# Fitting a minibinder to grease and charge on a DUF3108 protein

This site asks a binder to handle two kinds of chemistry at once. It offers hydrophobic side chains, which favor close nonpolar packing, alongside arginines and lysines, which are costly to bury without polar partners. The target is a DUF3108 domain-containing protein from a Pseudomonadota bacterium, and the binder is a helical miniprotein of 70 residues.

Target: MNWLSIALTTSFLLITPVNAATLTAQELPPEFEAVYEVRKGNIAVGEMQLSLKKQDGKLVYESRTYPVGIAAFFLGPQVATYRTVLEKTEDRYQAVEFEYEVQGADKDRNEHYIFDWSNHTALSRYKGKTRTLSITPHTLDRFSVQLMLMRKPDAGTARYACSVVSRGRLKEYVYELEPHQPVETRLGNLSAHKYVREKNDRKGTRYTEWYAESLHYIPVRSDKTRNGKTEISARITEVHWL

Starting binder: MKDESDPKTIIRAVAILAALLPDHDDDDDRDEFRELVRAAKRGNWGGEFVELLRRLLARVYLKEMDDLFD

Predicted complex (target, then binder):
């Protein structure tokens, strides 16, 4: 009896709370617009515009990506858009709506979440299916989860975890931190907090993201790697503080 | 405006596809790329070839854009 209770208590104490998943209002960067070159190896395939803006007491995080070069020639003016609207509640922000869509292309990849914090649910519409997902107080979507990383890391922390709604399901993202890593950018050589996330899939998919200390911790490079090879890289070219 | 039938433009578009396809998840897209290569080897570079190339490039490109924040 007591040894079973001790084991349960020990297990509870070994499960540290997921911290840093809370988007505290005072730790977010100022409003900004940034531009990134998206490329595969040396081939530029797109330009991404990323923004974080306050509108009517809400925070809007948005990305728009356009094809460039030969891709633009064949594809025309397609725009892939990510957008999360967040509301401030007490001392933090919570996502209220996420949308992914592509203008000028087939809509079968559209993805939409409406977060209901009174019921702790997210209404998911993805690939023609509607689902109600149970969420935690700190759940984000696959786009706004980056906002959790746009800040000074907590002292002594090497890992961040967040509950994430992604592709119609609730997932857990785990980021391993490497602080004070050099990153070469068109804005100069910067010191960044580097976060690595493994998908643990058959192809060894890894996402690596660099957040620059001198730029209020906004992202300055993001790499998708498969089988040890960088597939797609987004690299900052401009930033404008609003 | 560049001509979509221009061989240099087509070769560059095929190069983009060849760079993106090895890690693309969809076997039907790989098969379609192989058919494009076979058609090109037969000298079949007409408007139907260009349209198949455009559609395949669009699907592969959109998959990568969808994965930018995965």
């Amino acid at each position: 009896m007591n040894w079973l209770s001790i084991a349960l208590t020990t297990s509870f104490l070994l499960i540290t709370p997921v911290n840093a998943a809370t988007l505290t209002a005072q730790e977010l960067p100022p409003e900004f617009e940034a531009v990134y070159e998206v490329r595969k190896g040396n081939i530029a395939v797109g330009e991404m515009q990323l923004s974080l803006k306050k509108q009517d007491g809400k925070l809007v995080y948005e990305s728009r990506t356009y094809p460039v070069g030969i891709a633009a020639f064949f594809l025309g003016p397609q725009v892939a858009t990510y957008r999360t609207v967040l509301e401030k509640t007490e001392d933090r922000y919570q996502a209220v709506e996420f949308e992914y869509e592509v203008q000028g292309a087939d809509k079968d990849r559209n993805e939409h979440y409406i977060f209901d914090w009174s019921n702790h649910t997210a209404l998911s519409r993805y690939k023609g299916k509607t689902r109600t997902l149970s969420i935690t107080p700190h759940t984000l979507d696959r786009f706004s989860v980056q906002l959790m990383l746009m800040r000074k890391p907590d002292a002594g922390t090497a890992r961040y975890a967040c509950s994430v709604v992604s592709r119609g399901r609730l997932k857990e993202y785990v980021y391993e931190l490497e602080p004070h890593q050099p990153v070469e950018t068109r804005l100069g050589n910067l010191s960044a907090h580097k976060y690595v996330r493994e998908k643990n899939d058959r192809k060894g998919t890894r996402y690596t993201e660099w957040y620059a200390e001198s730029l209020h911790y906004i992202p300055v490079r993001s790499d998708k790697t498969r089988n040890g090879k960088t597939e797609i890289s987004a690299r900052i070219t401009e930033v404008h503080w609003l | 405006m560049k001509d979509e039938s221009d061989p240099k433009t087509i070769i560059r578009a095929v190069a983009i596809l060849a760079a993106l396809l090895p890690d693309h998840d969809d076997d039907d897209d790989r098969d379609e790329f192989r058919e494009l290569v076979r058609a090109a080897k037969r000298g079949n570079w007409g408007g139907e070839f260009v349209e198949l190339l455009r559609r395949l490039l669009a699907r592969v490109y959109l998959k990568e854009m969808d994965d930018l924040f995965d």

All structures and outcomes here are computed, with no affinity ever measured. Each round edits the incumbent, the best binder so far, and is compared with it.

## The binder's tail and helix 3

Q: Judge the D25S/D70E variant: does predicted binding drop?

A: No, it holds about steady. The binder's loop residue 25 gives up salt bridges to target K203 and R226. At the binder's tip, the longer E70 trades bridges to target R167 and K199 for one to R197, so an acid still meets a base. The starting design remains the incumbent.

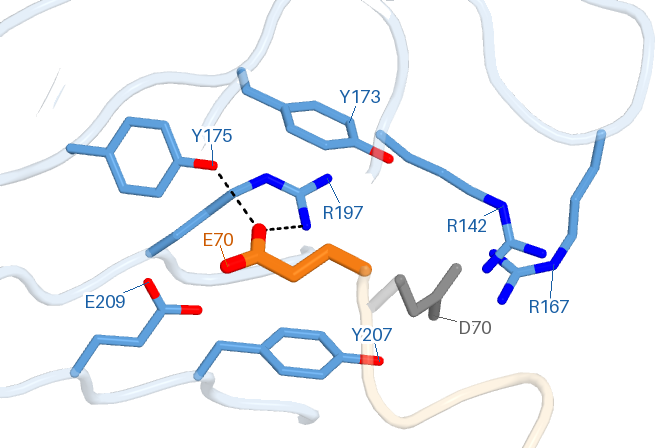
D70E near target R167, Y175 and R197, with the old side chain gray, the new one orange and target residues blue. Here and below, any dashes link polar atoms that lie close in one sampled model; the discussion ignores those that don't recur across predictions.

Q: Is L57I/Y61F/F69A predicted to be stronger, weaker or unchanged?

A: Much weaker, with no reliable docked structure to inspect. All three edits lie in helix 3, where L57 and Y61 rest on target L75 and F69 fills a pocket lined by target M48, Y82 and F143. Alanine would leave much of that pocket empty, though the blame cannot be divided.

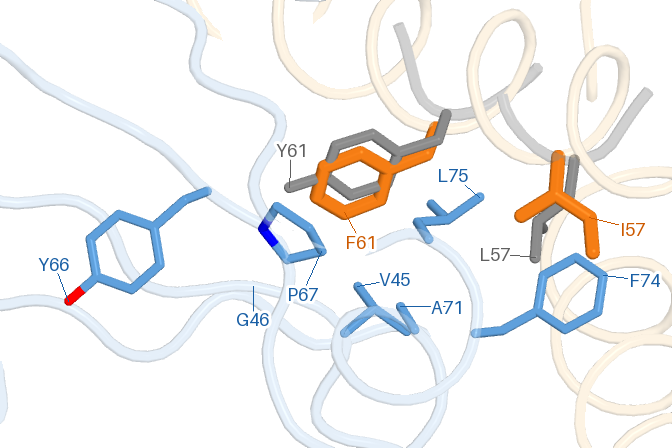
Y61F and L57I with target P67, F74 and L75.

Q: Would R30F/R54E/F69L help or hurt the modelled interaction?

A: Hurt, badly, and again the binder's placement is uncertain. In the incumbent, R30 of helix 2 sits near the like-charged target K203, while R54 of helix 3 hydrogen-bonds to the backbone of target F74. Glutamate cannot donate that bond and leucine shrinks the pocket residue, but neither is tested alone.

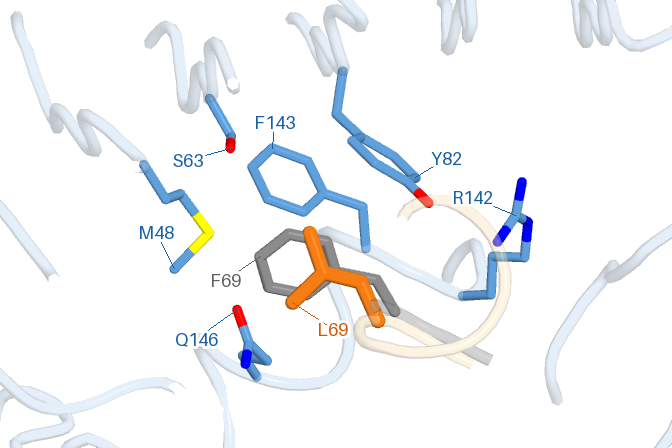
F69L with target M48, Y82 and F143.

## Around the target's helical patch

Q: Judge R12W/L57I/D67Y: does predicted binding fall?

A: Yes, it falls. In helix 1, W12 keeps the contact with target I70 and adds F74, while I57 in helix 3 lets go of F74. Y67 merely leans on target R167 and K224, where aspartate forms salt bridges. A bulky ring may suit that charged spot poorly.

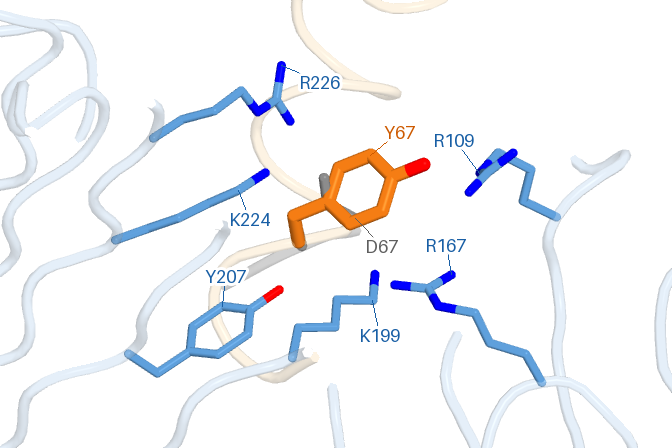
D67Y with target R167 and K224.

Q: Where does D23R/R30Y/L57Y land in the predictions: stronger, weaker or no change?

A: No real change, so the incumbent stays. Binder loop residue 23 loses its hold on target R226, N227 and E231, but also sheds an acid close to E231. Y30 removes the positive charge near target K203. Y57 keeps target L75 and swaps F74 for A71, suggesting room for a ring.

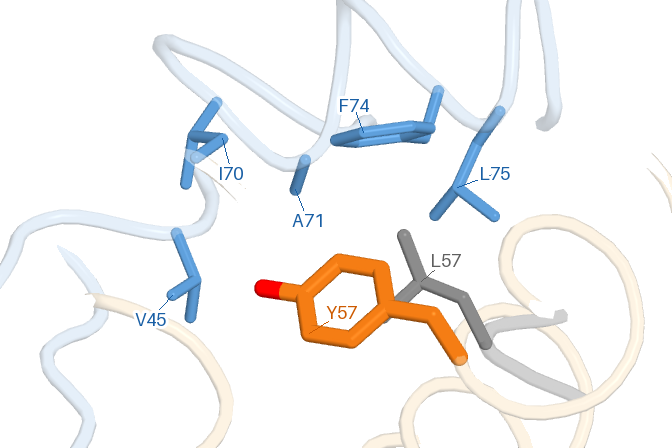
L57Y with target A71, F74 and L75.

## The pocket and its charged rim

Q: Is Y61F/F69L expected to help or hurt binding?

A: Hurt. The binder's F61 keeps target P67, leaves L75 and picks up G46 and Y66. L69 still touches target Y82 and F143 but no longer reaches M48, S63 or Q146. An underfilled pocket is a plausible cause, since leucine is smaller than the ring it replaces.

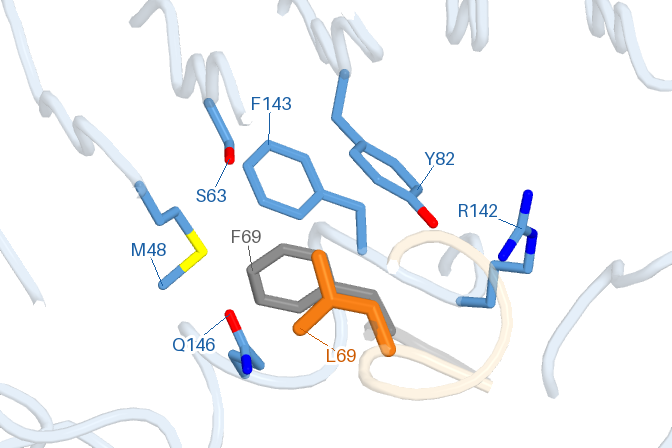
F69L in the pocket formed by target M48, S63, Y82, F143 and Q146.

Q: Judge I11A/V50M/F69L: does modelled binding weaken?

A: Yes, it weakens. Binder position 11 in helix 1 has no lasting contact either way, and position 50 in helix 3 only grazes target F74 before and after. L69 keeps its backbone bond to target R142 but packs against Y82 alone. Suspicion again falls on the pocket, although the other edits could affect the binder's fold.

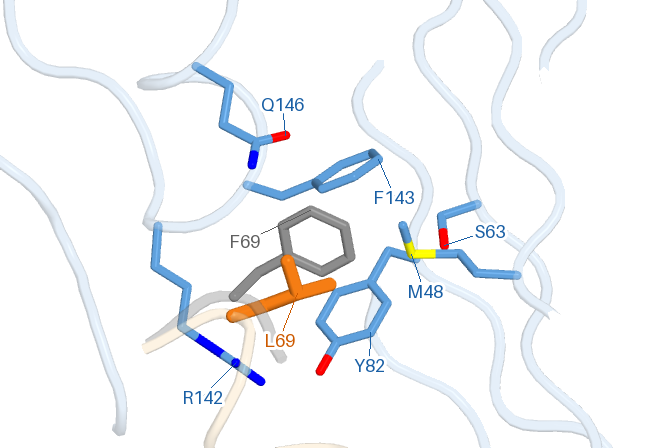
F69L with target Y82, R142 and F143.

Q: Sort D66E/D70Q by predicted binding: stronger, weaker or the same?

A: Weaker. In the binder's helix 3, E66 retains salt bridges to target R109, R142 and R167, but loses backbone hydrogen bonds to the latter two. Q70 replaces its salt bridges with hydrogen bonds to target Y175, R197 and E209. Both the acid's reach at 66 and the charge at 70 may matter.

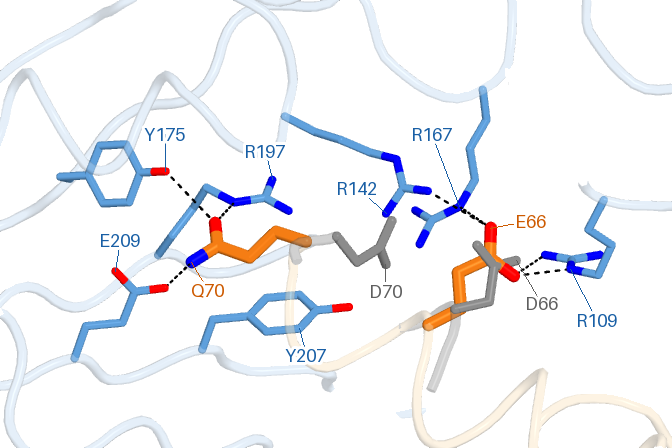
D70Q and D66E with target R109, R142, R167 and R197.

## The contacts around target F74 and Y82

Q: Would E4P/A13P/R54Q help or hurt predicted binding?

A: Neither, really, and the edits are dropped. P4, in the binder's opening loop, leaves target F73. P13 touches target I70 as well as F74, although proline often strains a helix. Q54 still lies against target F74 without the hydrogen bond to its backbone, so that bond looks dispensable.

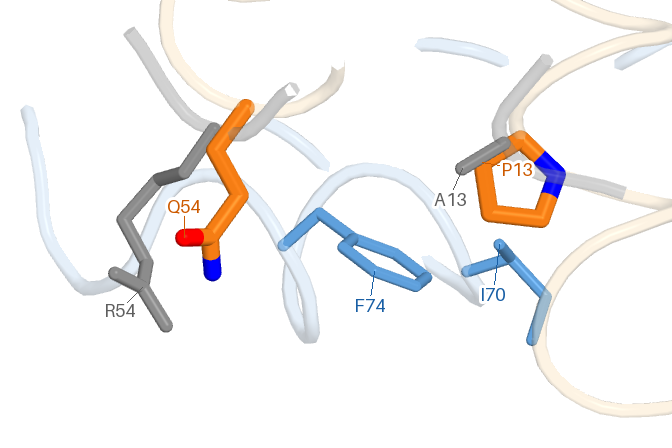
R54Q and A13P with target I70 and F74.

Q: Judge R54K/D66N/F69A: does computed binding decline?

A: Yes, it declines. The binder's K54 keeps its packing on target F74 but not the hydrogen bond. Neutral N66 hydrogen-bonds to target Y100 and R167 while forfeiting its salt bridges, and A69 packs against only Y82. Lost charge and lost bulk are both credible causes. This variant does dock, so F69A alone seems not to explain round 2.

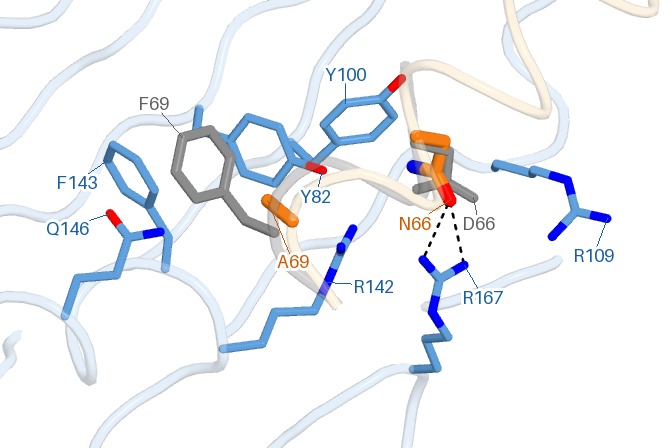
D66N and F69A with target Y82, R109, R142 and R167.

## Along the target's strands

Q: Into which predicted bin does A19L/L62F/D67S go: stronger, weaker or no change?

A: Stronger by a wide margin, and it becomes the incumbent. In helix 1, L19 packs against target K40 and I43, where alanine offers a backbone hydrogen bond. In helix 3, F62 keeps target V102 and spreads across Q78, V79 and A80. S67 exchanges salt bridges for a hydrogen bond to target K224. Broader nonpolar contact probably helps, and position 67 can evidently do without its charge, but the three edits share the credit.

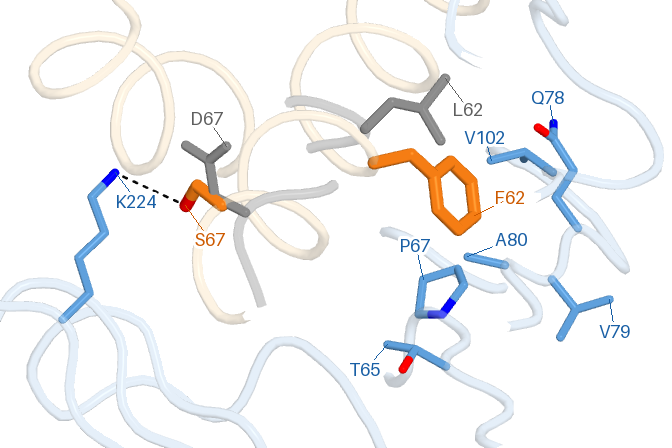
L62F and D67S with target Q78, V79, A80, V102 and K224.

Q: Does L20V/D25E/K63R help or hurt in the model?

A: It hurts a great deal. The shorter V20 in helix 1 loses target K40, E25 loses its bridges to target K203 and R226, and the binder's nearby D23 disengages too. R63 in helix 3 gains a bridge to target D106 but sits near the like-charged R109. Round 1 tolerates losing D25's bridges, so they are unlikely to be the whole explanation.

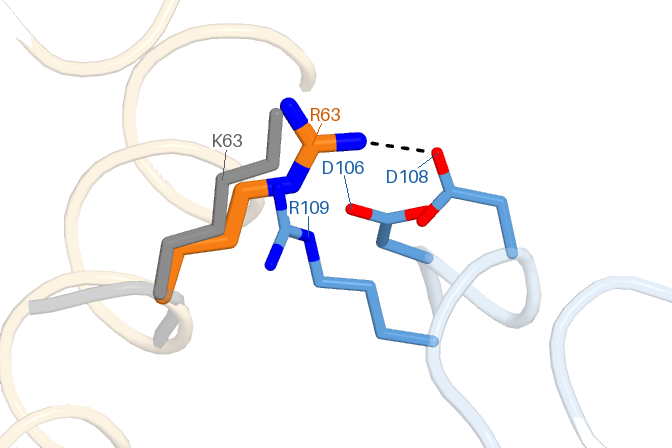
K63R with target D106 and R109.

Q: Judge M1F/D23Q/D66Q: does predicted affinity drop?

A: Yes, it drops. The binder's first residue leaves target F73, and Q23 loses the salt bridge that the incumbent's D23 makes with target K40. Q66 hydrogen-bonds to target R109 but cannot balance the arginine cluster's charge. Glutamate, asparagine and glutamine at 66 all appear in weaker predictions, hinting that both charge and short reach count.

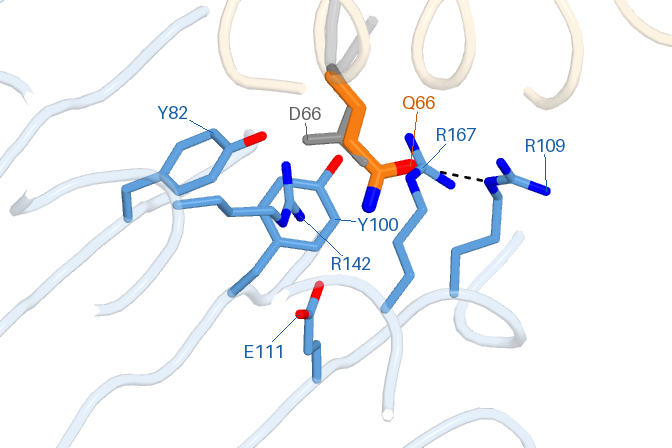
D66Q with target R109, R142 and R167.

Q: Sort Y61F/L68M: a stronger predicted binder, a weaker one or no change?

A: Stronger, and both edits carry forward. Without its hydroxyl, the binder's F61 gives up hydrogen bonds to the target backbone, yet stays against V45, Y66 and P67 and adds G46. M68, near the end of helix 3, keeps target S222, D223 and I232 but loses A234. These contacts do not clearly explain the gain. Y61F also appears in rounds 2 and 6, which strengthens the suspicion against the F69 edits there.

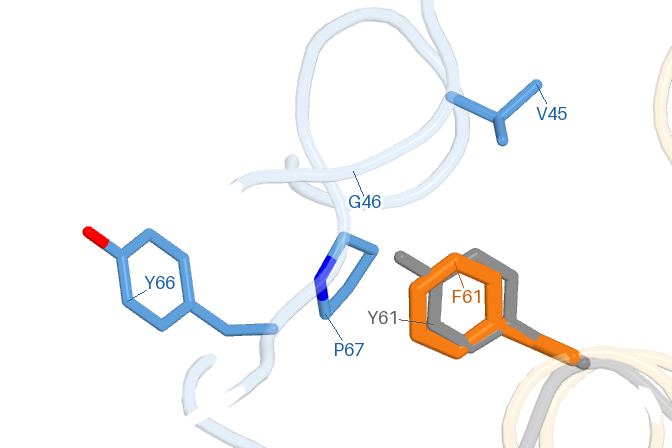
Y61F with target V45, G46, Y66 and P67.

## The surfaces near target K40

Q: Would P22S/D23F/E35R help or hurt the predicted interaction?

A: Help, making this the new incumbent. Binder loop positions 22 and 23 only brush the target beforehand. Now S22 makes a backbone hydrogen bond with target K40, while F23 makes one with R226 and packs against E231. R35 in helix 2, like the glutamate before it, has no stable partner on the target. A better seated loop is a reasonable inference.

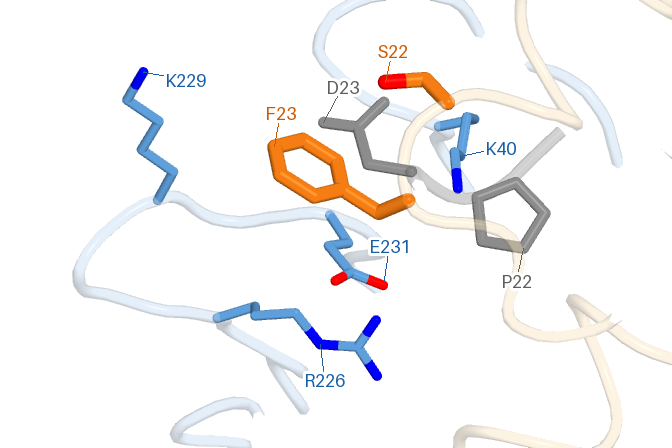
D23F and P22S with target K40, R226 and E231.

Q: Judge D3V/L19D/D70Y: does modelled binding drop?

A: Yes, steeply. V3 in the opening loop nearly loses target F73. D19 gains a salt bridge to target K40 but abandons I43, and the binder's L20 and S22 lose their backbone bonds to K40. Y70 gives up bridges to target R167 and K199 and lies against Y82, F143 and Q146, at the pocket F69 normally fills. That suggests the tail has shifted out of register.

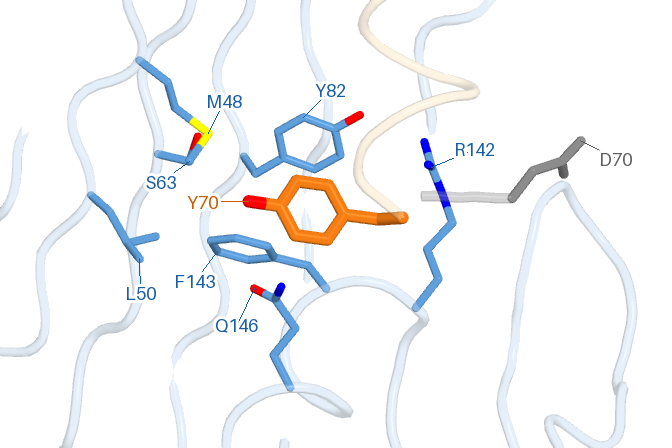
D70Y with target Y82, R142 and F143, with the old binder laid onto the new pose.

## What this target wants

The best design comes from round 15 and carries A19L/P22S/D23F/E35R/Y61F/L62F/D67S/L68M. Its interface is confidently modelled, and its predicted binding is far better than the starting design's.

Final binder: MKDESDPKTIIRAVAILALLLSFHDDDDDRDEFRRLVRAAKRGNWGGEFVELLRRLLARVFFKEMDSMFD

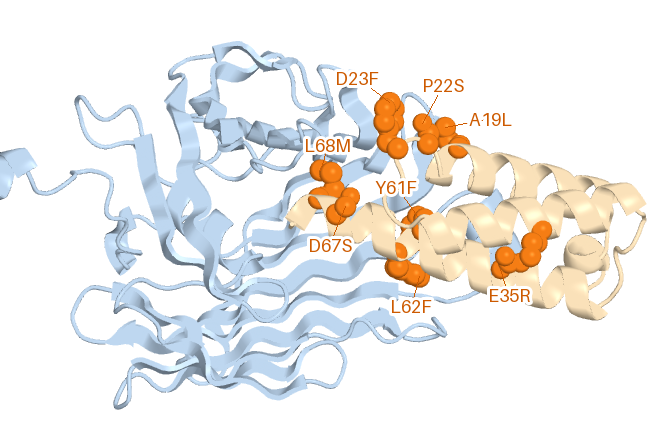
The whole final complex, with the target pale blue, the binder pale orange and side chains that differ from the start as orange spheres.

The predictions favor a binder tail that pairs an aromatic anchor with acids. Keep F69 in the pocket of target M48, Y82 and F143, and D66 against target R109, R142 and R167. Position 70 appears to want aspartate or glutamate, while a small polar serine suits 67.

Elsewhere, the models favor nonpolar cover: binder F61 over target V45 and P67, F62 over V79 and V102, M68 against I232, and L19 and L20 beside K40. The binder's S22 and F23 add backbone bonds to target K40 and R226.

The changes to avoid are a smaller residue at binder position 69, a longer or neutral one at 66, a neutral one at 70, tyrosine at 67 and an acid at 19. Each is seen only alongside other edits, so these preferences remain inferences from predicted binding.